# A minibinder against the helix and loop of a NIPSNAP domain

An arginine sits where a helix gives way to a loop on the surface of our target, a bacterial NIPSNAP domain-containing protein. Its side chain offers a partner both a positively charged tip and a long stem to lie against. The helix leading up to it mixes charged residues with alanines and a leucine.

Target sequence: MIYELRVYRVTPGRMQEVLDRFEKIVFRYWEKYDIRPAGFWTTVIGECHLDLHQILVWESLADREEKWSAIMSDADFKAEMALTERNGVLVSSVTNTIMAPTRFSKMQ

Starting binder, 68 residues: NDFLYKSDEERAAMKAVAAFREFARSIKEKPDLTQEEKDKKLKIVYEIIELLEQGKGEEAYELFKELN

Computed backbone of the complex, before any changes:
Amino acid sequence: MIYELRVYRVTPGRMQEVLDRFEKIVFRYWEKYDIRPAGFWTTVIGECHLDLHQILVWESLADREEKWSAIMSDADFKAEMALTERNGVLVSSVTNTIMAPTRFSKMQ
Amino acid sequence: NDFLYKSDEERAAMKAVAAFREFARSIKEKPDLTQEEKDKKLKIVYEIIELLEQGKGEEAYELFKELN
């Protein structure tokens, strides 16, 4: 497996809306496209207290390309996501890091 | 050239309009819908677009919930 760390910079005061967006919209489409999260974490101590951390699990870069391209081309998904920002931007930026496990990681 | 002074809310609204125009195109191309079903859905989608262009995002959201 390979892992993608995504860090969302959330607009001040809007973290609950971001969490609701995942639960009410994003997870339905991730199920549709078999996109698997390992977890989600808010920041306790770190670079920015407004950050939401997420790890996605992929079988390979080819698996990611297929699934991510499919969801990002889904017109229903794009319309639902756009409406979540009807009162302004929820997430100002997303960074990502694609990672491979070391041989001693419990997650392979 | 007034695009340099658009608010984050105006930019989000224009992004939403673009997404709903793409959604309208996808409805037009659905092979499993009758033309009558397409016309019914498209009427609602164009109302959503107009509401978004007017800055009426909450009204657009309420109307979108009726599409299923």

All structures and binding outcomes here are predicted by computation, and none is measured in an experiment.

The arginine is Arg86. Every target residue we discuss is numbered above 70, so lower numbers always belong to the binder. At the start, binder helix 1 lays Ala16, Phe20, Glu22 and Phe23 along the target helix. Binder helix 3 brings Glu58 and Tyr61 to Arg86, and Phe64 to Glu80 and Leu83. Each round makes one or more swaps in the reference, meaning the best design so far, and is judged against it.

## Along the target helix and beside Arg86

Round 1 makes the swap Phe23Asn in binder helix 1, where the phenyl ring rests on the target's Ala75, Asp76 and Ala79. The result is a predicted loss, and the starting design remains the reference. Asn23 keeps the contact with Ala75 and forms a hydrogen bond to Asp76, but leaves Ala79. A hydrogen bond that must compete with water probably repays too little for the nonpolar surface given up.

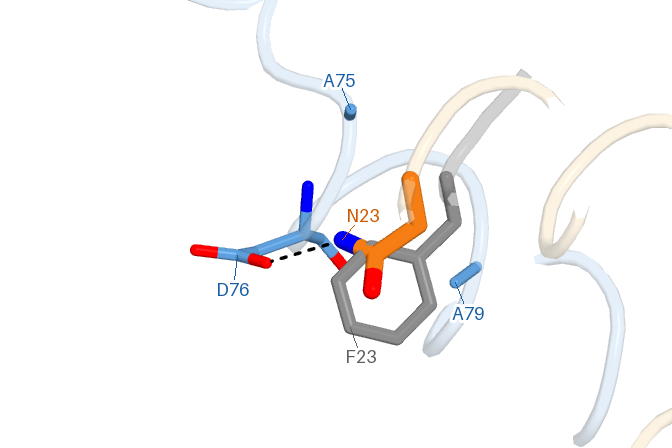
Phe23Asn, with the old side chain in gray, the new one in orange, and the target's Ala75, Asp76 and Ala79 in blue. Each close-up shows one of several predicted models, with close polar atoms joined by dashes; the text counts only contacts that most of the models share.

Round 2, Phe23Tyr, adds a hydroxyl to the ring that covers those same three residues. Predicted binding is about the same, so the swap is not kept. Tyr23 lies against Ala75 and Asp76 without Ala79, which suggests that losing Ala79 is not by itself what hurts the asparagine variant.

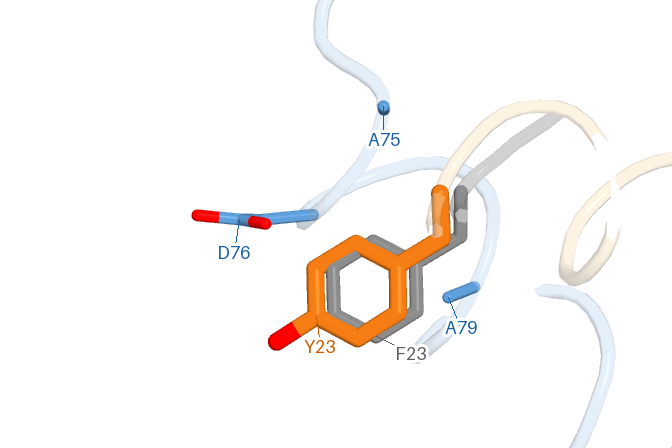
Phe23Tyr beside the target's Ala75, Asp76 and Ala79.

The binder's neighbouring Glu22 forms a salt bridge with the target's Lys78, and round 3 changes it by Glu22Leu. The prediction hardly moves, and the reference stands. Leu22 only grazes Ala75 and Lys78. Exposed salt bridges often contribute little, because water solvates the separated charges well, and this may be such a case.

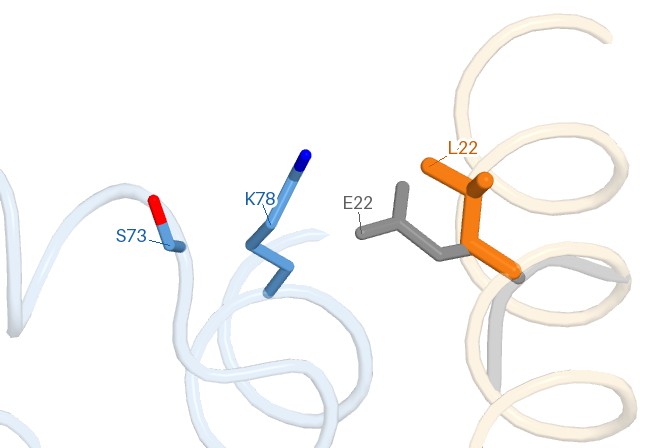
Glu22Leu with the target's Ser73 and Lys78.

Round 4 brings Gly57Glu to helix 3, at a glycine in light contact with Arg86. This variant is expected to be a much weaker binder and is dropped. It has no reliable modelled placement on the target, so there are no new contacts to read. An acid near an arginine sounds attractive, but a glycine position may leave no room for so large a side chain.

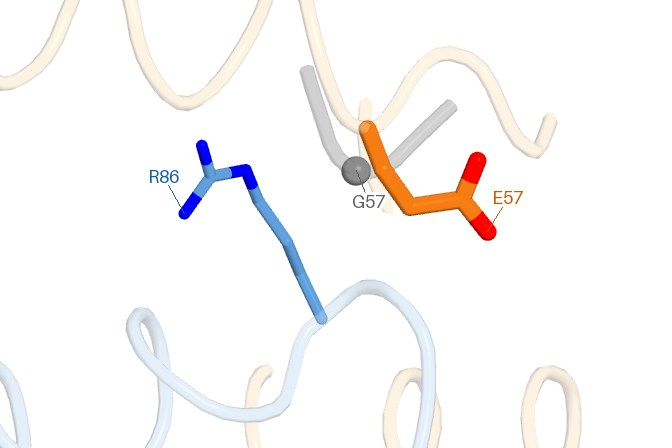
Gly57Glu and the target's Arg86.

In round 5, Phe64Tyr alters a helix 3 ring that leans on the target's Glu80 and Leu83. Neither a gain nor a loss is predicted, and phenylalanine stays. Tyr64 meets the same two residues, so the hydroxyl apparently adds nothing useful.

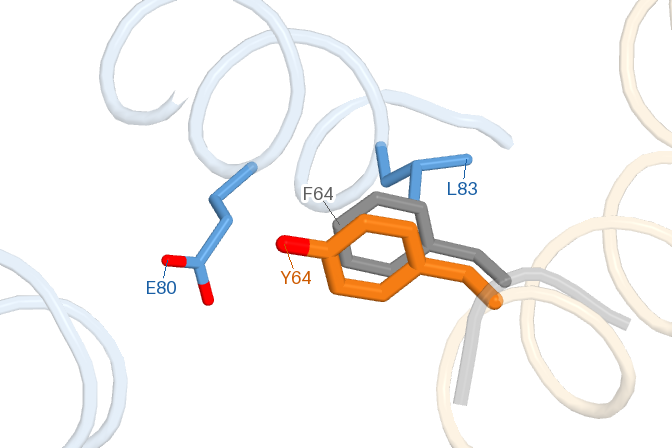
Phe64Tyr next to the target's Glu80 and Leu83.

Round 6 returns to the ring over Ala75, Asp76 and Ala79 with Phe23Leu. A predicted gain follows, and this variant becomes the reference. Leu23 sits against Ala75 and Asp76, just as tyrosine does, so the contacts alone do not explain the difference. Taken together, the variants suggest that this patch prefers a nonpolar side chain and accommodates a branched one more easily than a flat ring.

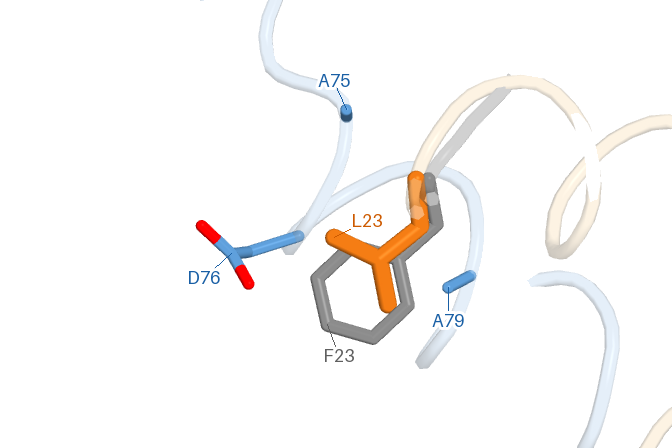
Phe23Leu with the target's Ala75, Asp76 and Ala79.

## The target loop and the approach to Leu83

Round 7 is Glu58Met. The binder's glutamate lies along Arg86, pairs with its charge and makes a hydrogen bond to Asn87. The predicted loss is large, and the reference is unchanged. Met58 merely brushes Arg86, with both polar links gone. Methionine has roughly the reach of glutamate, so the missing carboxylate is the likely cause.

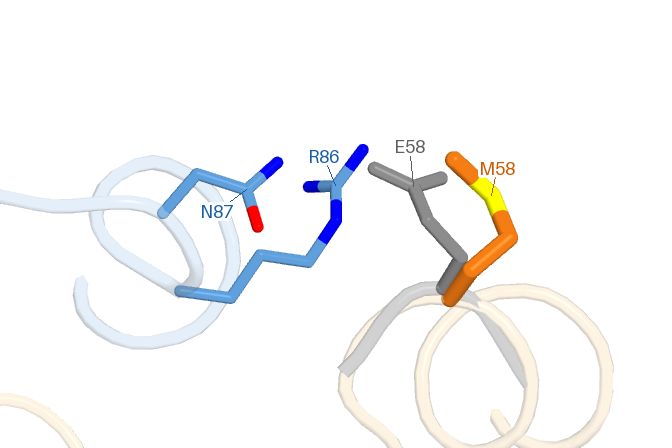
Glu58Met facing the target's Arg86 and Asn87.

Round 8 introduces Ala12Gln in helix 1, where the alanine scarcely reaches the target's Glu85. The variant is expected to be a stronger binder, and Gln12 joins Leu23 in the reference. The glutamine lies across Glu85, Gly88 and Val89. The binder's Asp8 also comes to rest on Gly88 and Val89, with a hydrogen bond to the Val89 backbone. The longer side chain plausibly fills a gap and extends the interface along the loop, whose exposed backbone suits polar partners.

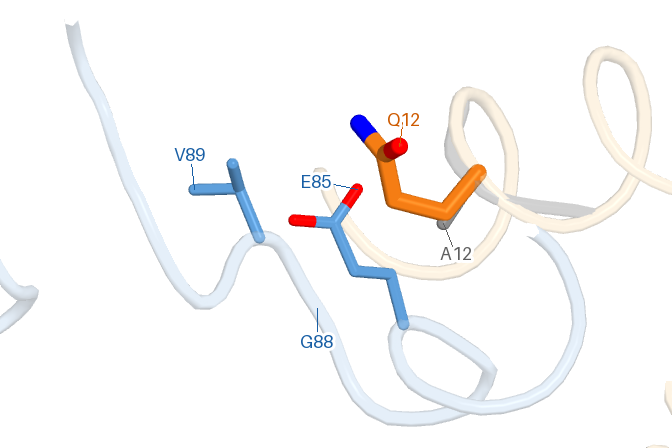
Ala12Gln among the target's Glu85, Gly88 and Val89.

Round 9 makes two swaps at once, Phe20Leu/Glu58Asp. Beforehand, Phe20 covers the target's Ala79 and Leu83, while Glu58 holds Arg86 and Asn87. Together they give a predicted gain, and both are carried forward. Leu20 keeps the partners of the ring. Asp58 no longer lies along Arg86, but preserves the salt bridge and the hydrogen bond to Asn87. Elsewhere, the binder's Ala19 now meets Ala79, and its Leu52 and Tyr61 meet Leu83. Smaller side chains may let the helices settle closer, although neither swap can be credited alone.

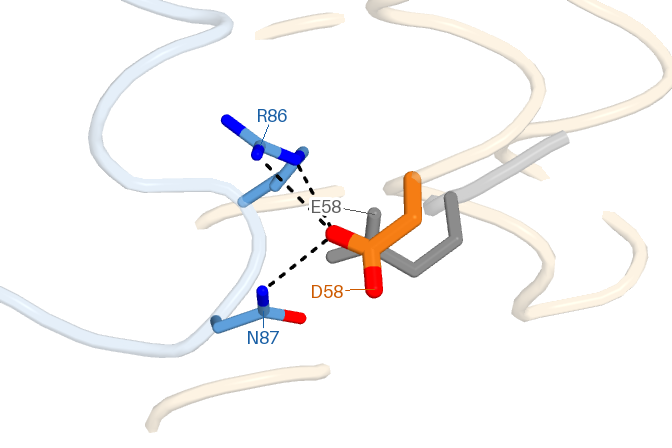
Glu58Asp with the target's Arg86 and Asn87.

In round 10, Phe64His replaces a ring that by now touches Ala79 as well as Glu80 and Leu83. Binding is predicted to strengthen, and His64 enters the reference. It stays against Glu80 and Leu83 and adds a hydrogen bond to Glu80, while both it and Ala19 are now out of firm contact with Ala79. Histidine probably helps by carrying a hydrogen-bonding nitrogen within the ring, where the more distant hydroxyl of tyrosine finds no such bond in round 5.

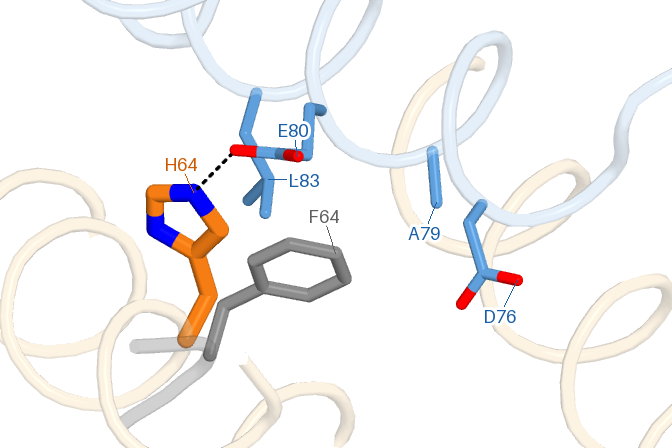
Phe64His near the target's Asp76, Ala79, Glu80 and Leu83.

## Across the helical face and its rims

Round 11 combines Ala19Tyr/Leu20Asn. The binder's Ala19 has only glancing contact with Lys78, Ala79 and Ala82, whereas Leu20 rests on Ala79 and Leu83. The pair comes out about level with the reference in the prediction, and neither is kept. Tyr19 lies against Lys78 and Ala82, while Asn20 hardly reaches the partners of the leucine. New packing may offset lost packing, but the two effects cannot be separated here.

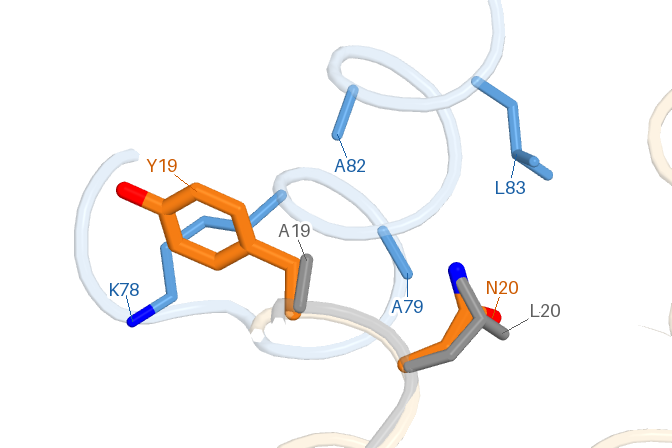
Ala19Tyr/Leu20Asn opposite the target's Lys78, Ala79, Ala82 and Leu83.

Round 12, Glu22Trp, revisits the glutamate paired with the target's Lys78. No real change in binding is expected, so Glu22 stays. Trp22 gives up the salt bridge and leans on Ala75. With glutamate, leucine and tryptophan all faring alike, position 22 looks like a tolerant rim site.

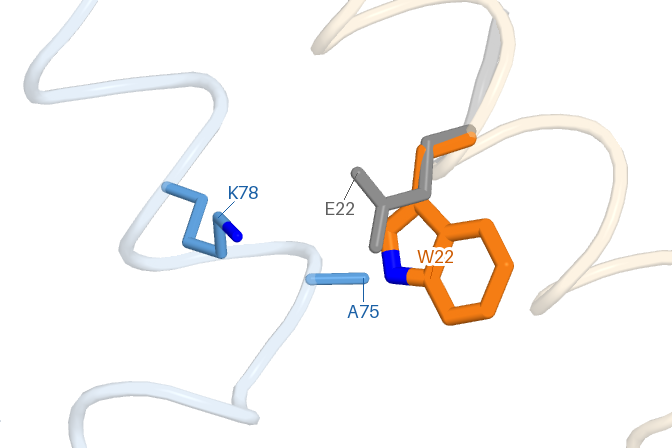
Glu22Trp beside the target's Ala75 and Lys78.

Asp8Pro, in round 13, replaces the binder residue that touches Gly88 and Val89 and bonds to the Val89 backbone. Predicted binding holds steady, and the reference does not change. Pro8 has no lasting contact with the target, and Gln12 shifts from Glu85 to Arg86. The contacts of Asp8 thus seem dispensable, unless proline compensates in another way, as it can near the start of a helix.

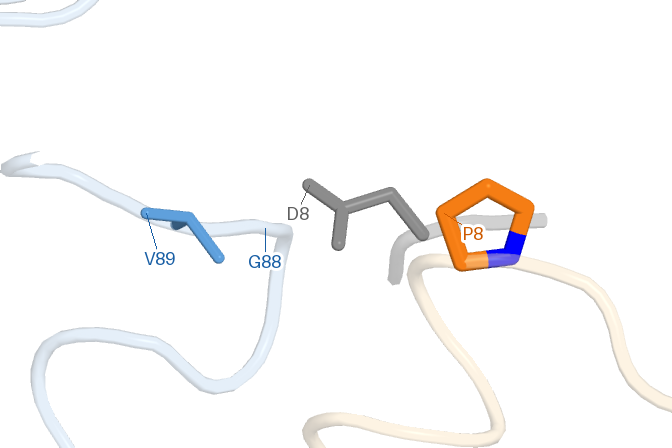
Asp8Pro with the target's Gly88 and Val89.

Round 14 places Ala60Lys in helix 3, where the methyl group just skims the target's Leu83. The outcome is a large predicted loss, and alanine is retained. No dependable model of the complex emerges, so the reason is uncertain. A long, charged side chain might crowd the nonpolar packing around Leu83, or be repelled by nearby Arg86.

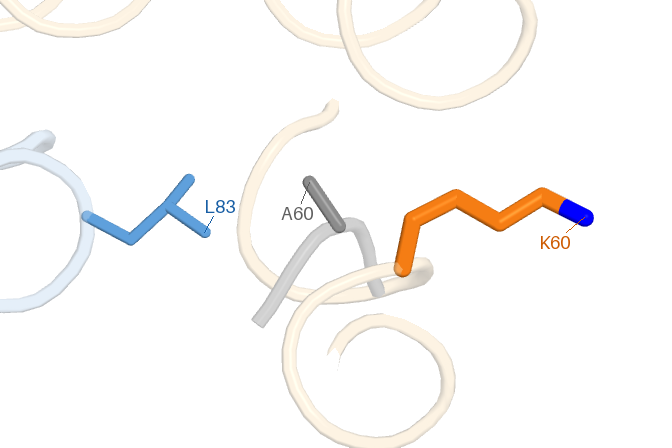
Ala60Lys and the target's Leu83.

In round 15, Lys30Leu changes a binder loop residue that forms a salt bridge with the target's Asp76. The variant is expected to bind about as well as the reference and is not adopted. Leu30 makes no consistent contact with the target. As at position 22, a peripheral charge pair appears to be worth little, in sharp contrast to the acid at position 58.

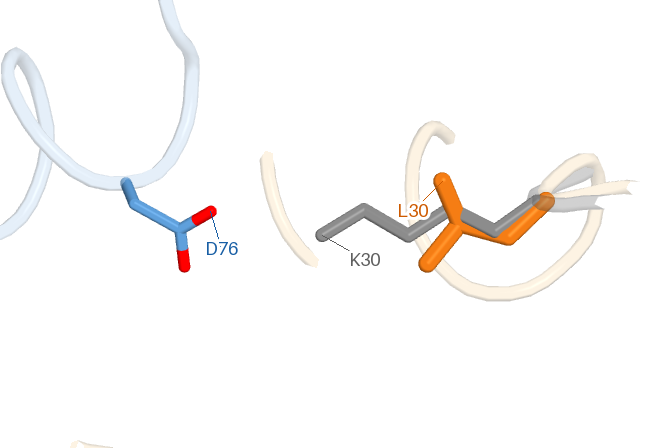
Lys30Leu near the target's Asp76.

Round 16 makes the swap Ala16Phe, where the binder's alanine sits directly against the target's Ala82. A much weaker binder is expected, so Ala16 remains. Phe16 touches Ala82, Glu85 and Arg86, but Asp8 loses its hold on Gly88 and Val89. Round 13 suggests that losing those Asp8 contacts is too little to explain the result. More likely, the ring wedges apart two closely fitted surfaces. A side chain can touch more residues and still spoil the overall fit.

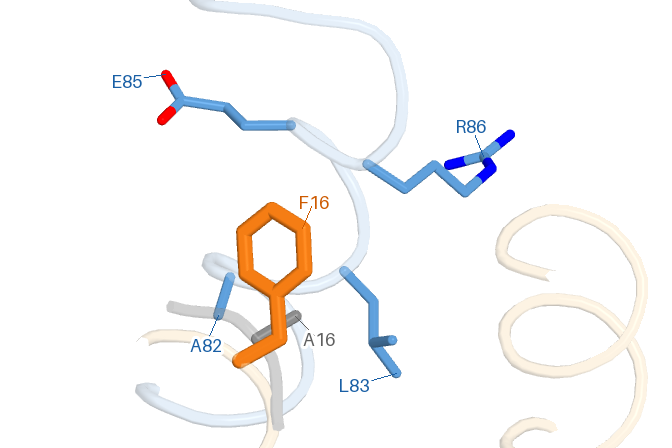
Ala16Phe among the target's Ala82, Leu83, Glu85 and Arg86.

Round 17, Asp8Glu, lengthens the acid that lies against the target's Gly88 and Val89. The prediction is essentially unchanged, and Asp8 stays. Glu8 keeps the Gly88 contact and the hydrogen bond to the Val89 backbone, though it no longer nestles against Val89. Along with the proline variant, this suggests a permissive position.

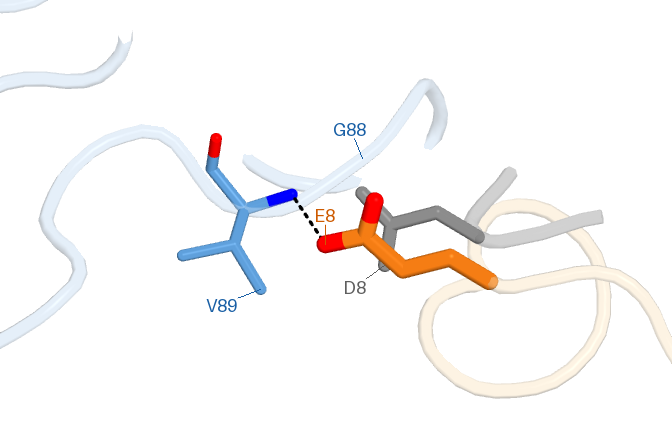
Asp8Glu beside the target's Gly88 and Val89.

## The interface as a whole

The best design in the series is the reference established in round 10. It carries Ala12Gln/Phe20Leu/Leu23 in helix 1, the last from the swap Phe23Leu, and Glu58Asp/Phe64His in helix 3. It is expected to be a far stronger binder than the start, and its interface is modelled with confidence.

Its sequence: NDFLYKSDEERQAMKAVAALRELARSIKEKPDLTQEEKDKKLKIVYEIIELLEQGKGDEAYELHKELN

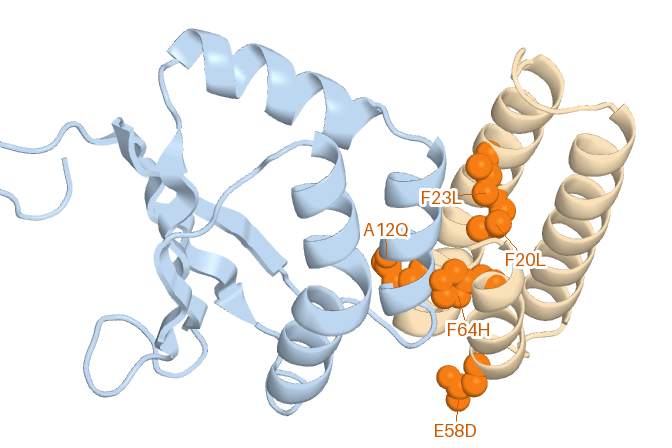
The whole complex, with the target in pale blue, the binder in pale orange, and side chains that differ from the start as orange spheres.

At the target's Arg86 and Asn87, the predictions favor a carboxylate from binder position 58, with Tyr61 lying alongside the arginine. Along the target helix they favor moderately sized nonpolar side chains. In the best design, Leu23 covers Ala75, Asp76 and Ala79, while Leu20, Ile48, Leu52 and Tyr61 gather around Leu83. The preferences for Leu20 and Asp58 rest on a joint swap, and positions 48, 52 and 61 are supported only by their modelled contacts. Polar side chains that also pack complete the interface: His64 at Glu80, and Gln12 where the target helix meets the loop.

The predictions also favor keeping the binder's Ala16, Gly57 and Ala60 small, since the larger residue tried at each brings a large predicted loss. Avoid bulk there, avoid removing the acid at position 58, and avoid a small polar residue such as asparagine at position 23. Binder positions 8, 22 and 30 accept the swaps tried with little predicted effect and appear to offer the most freedom.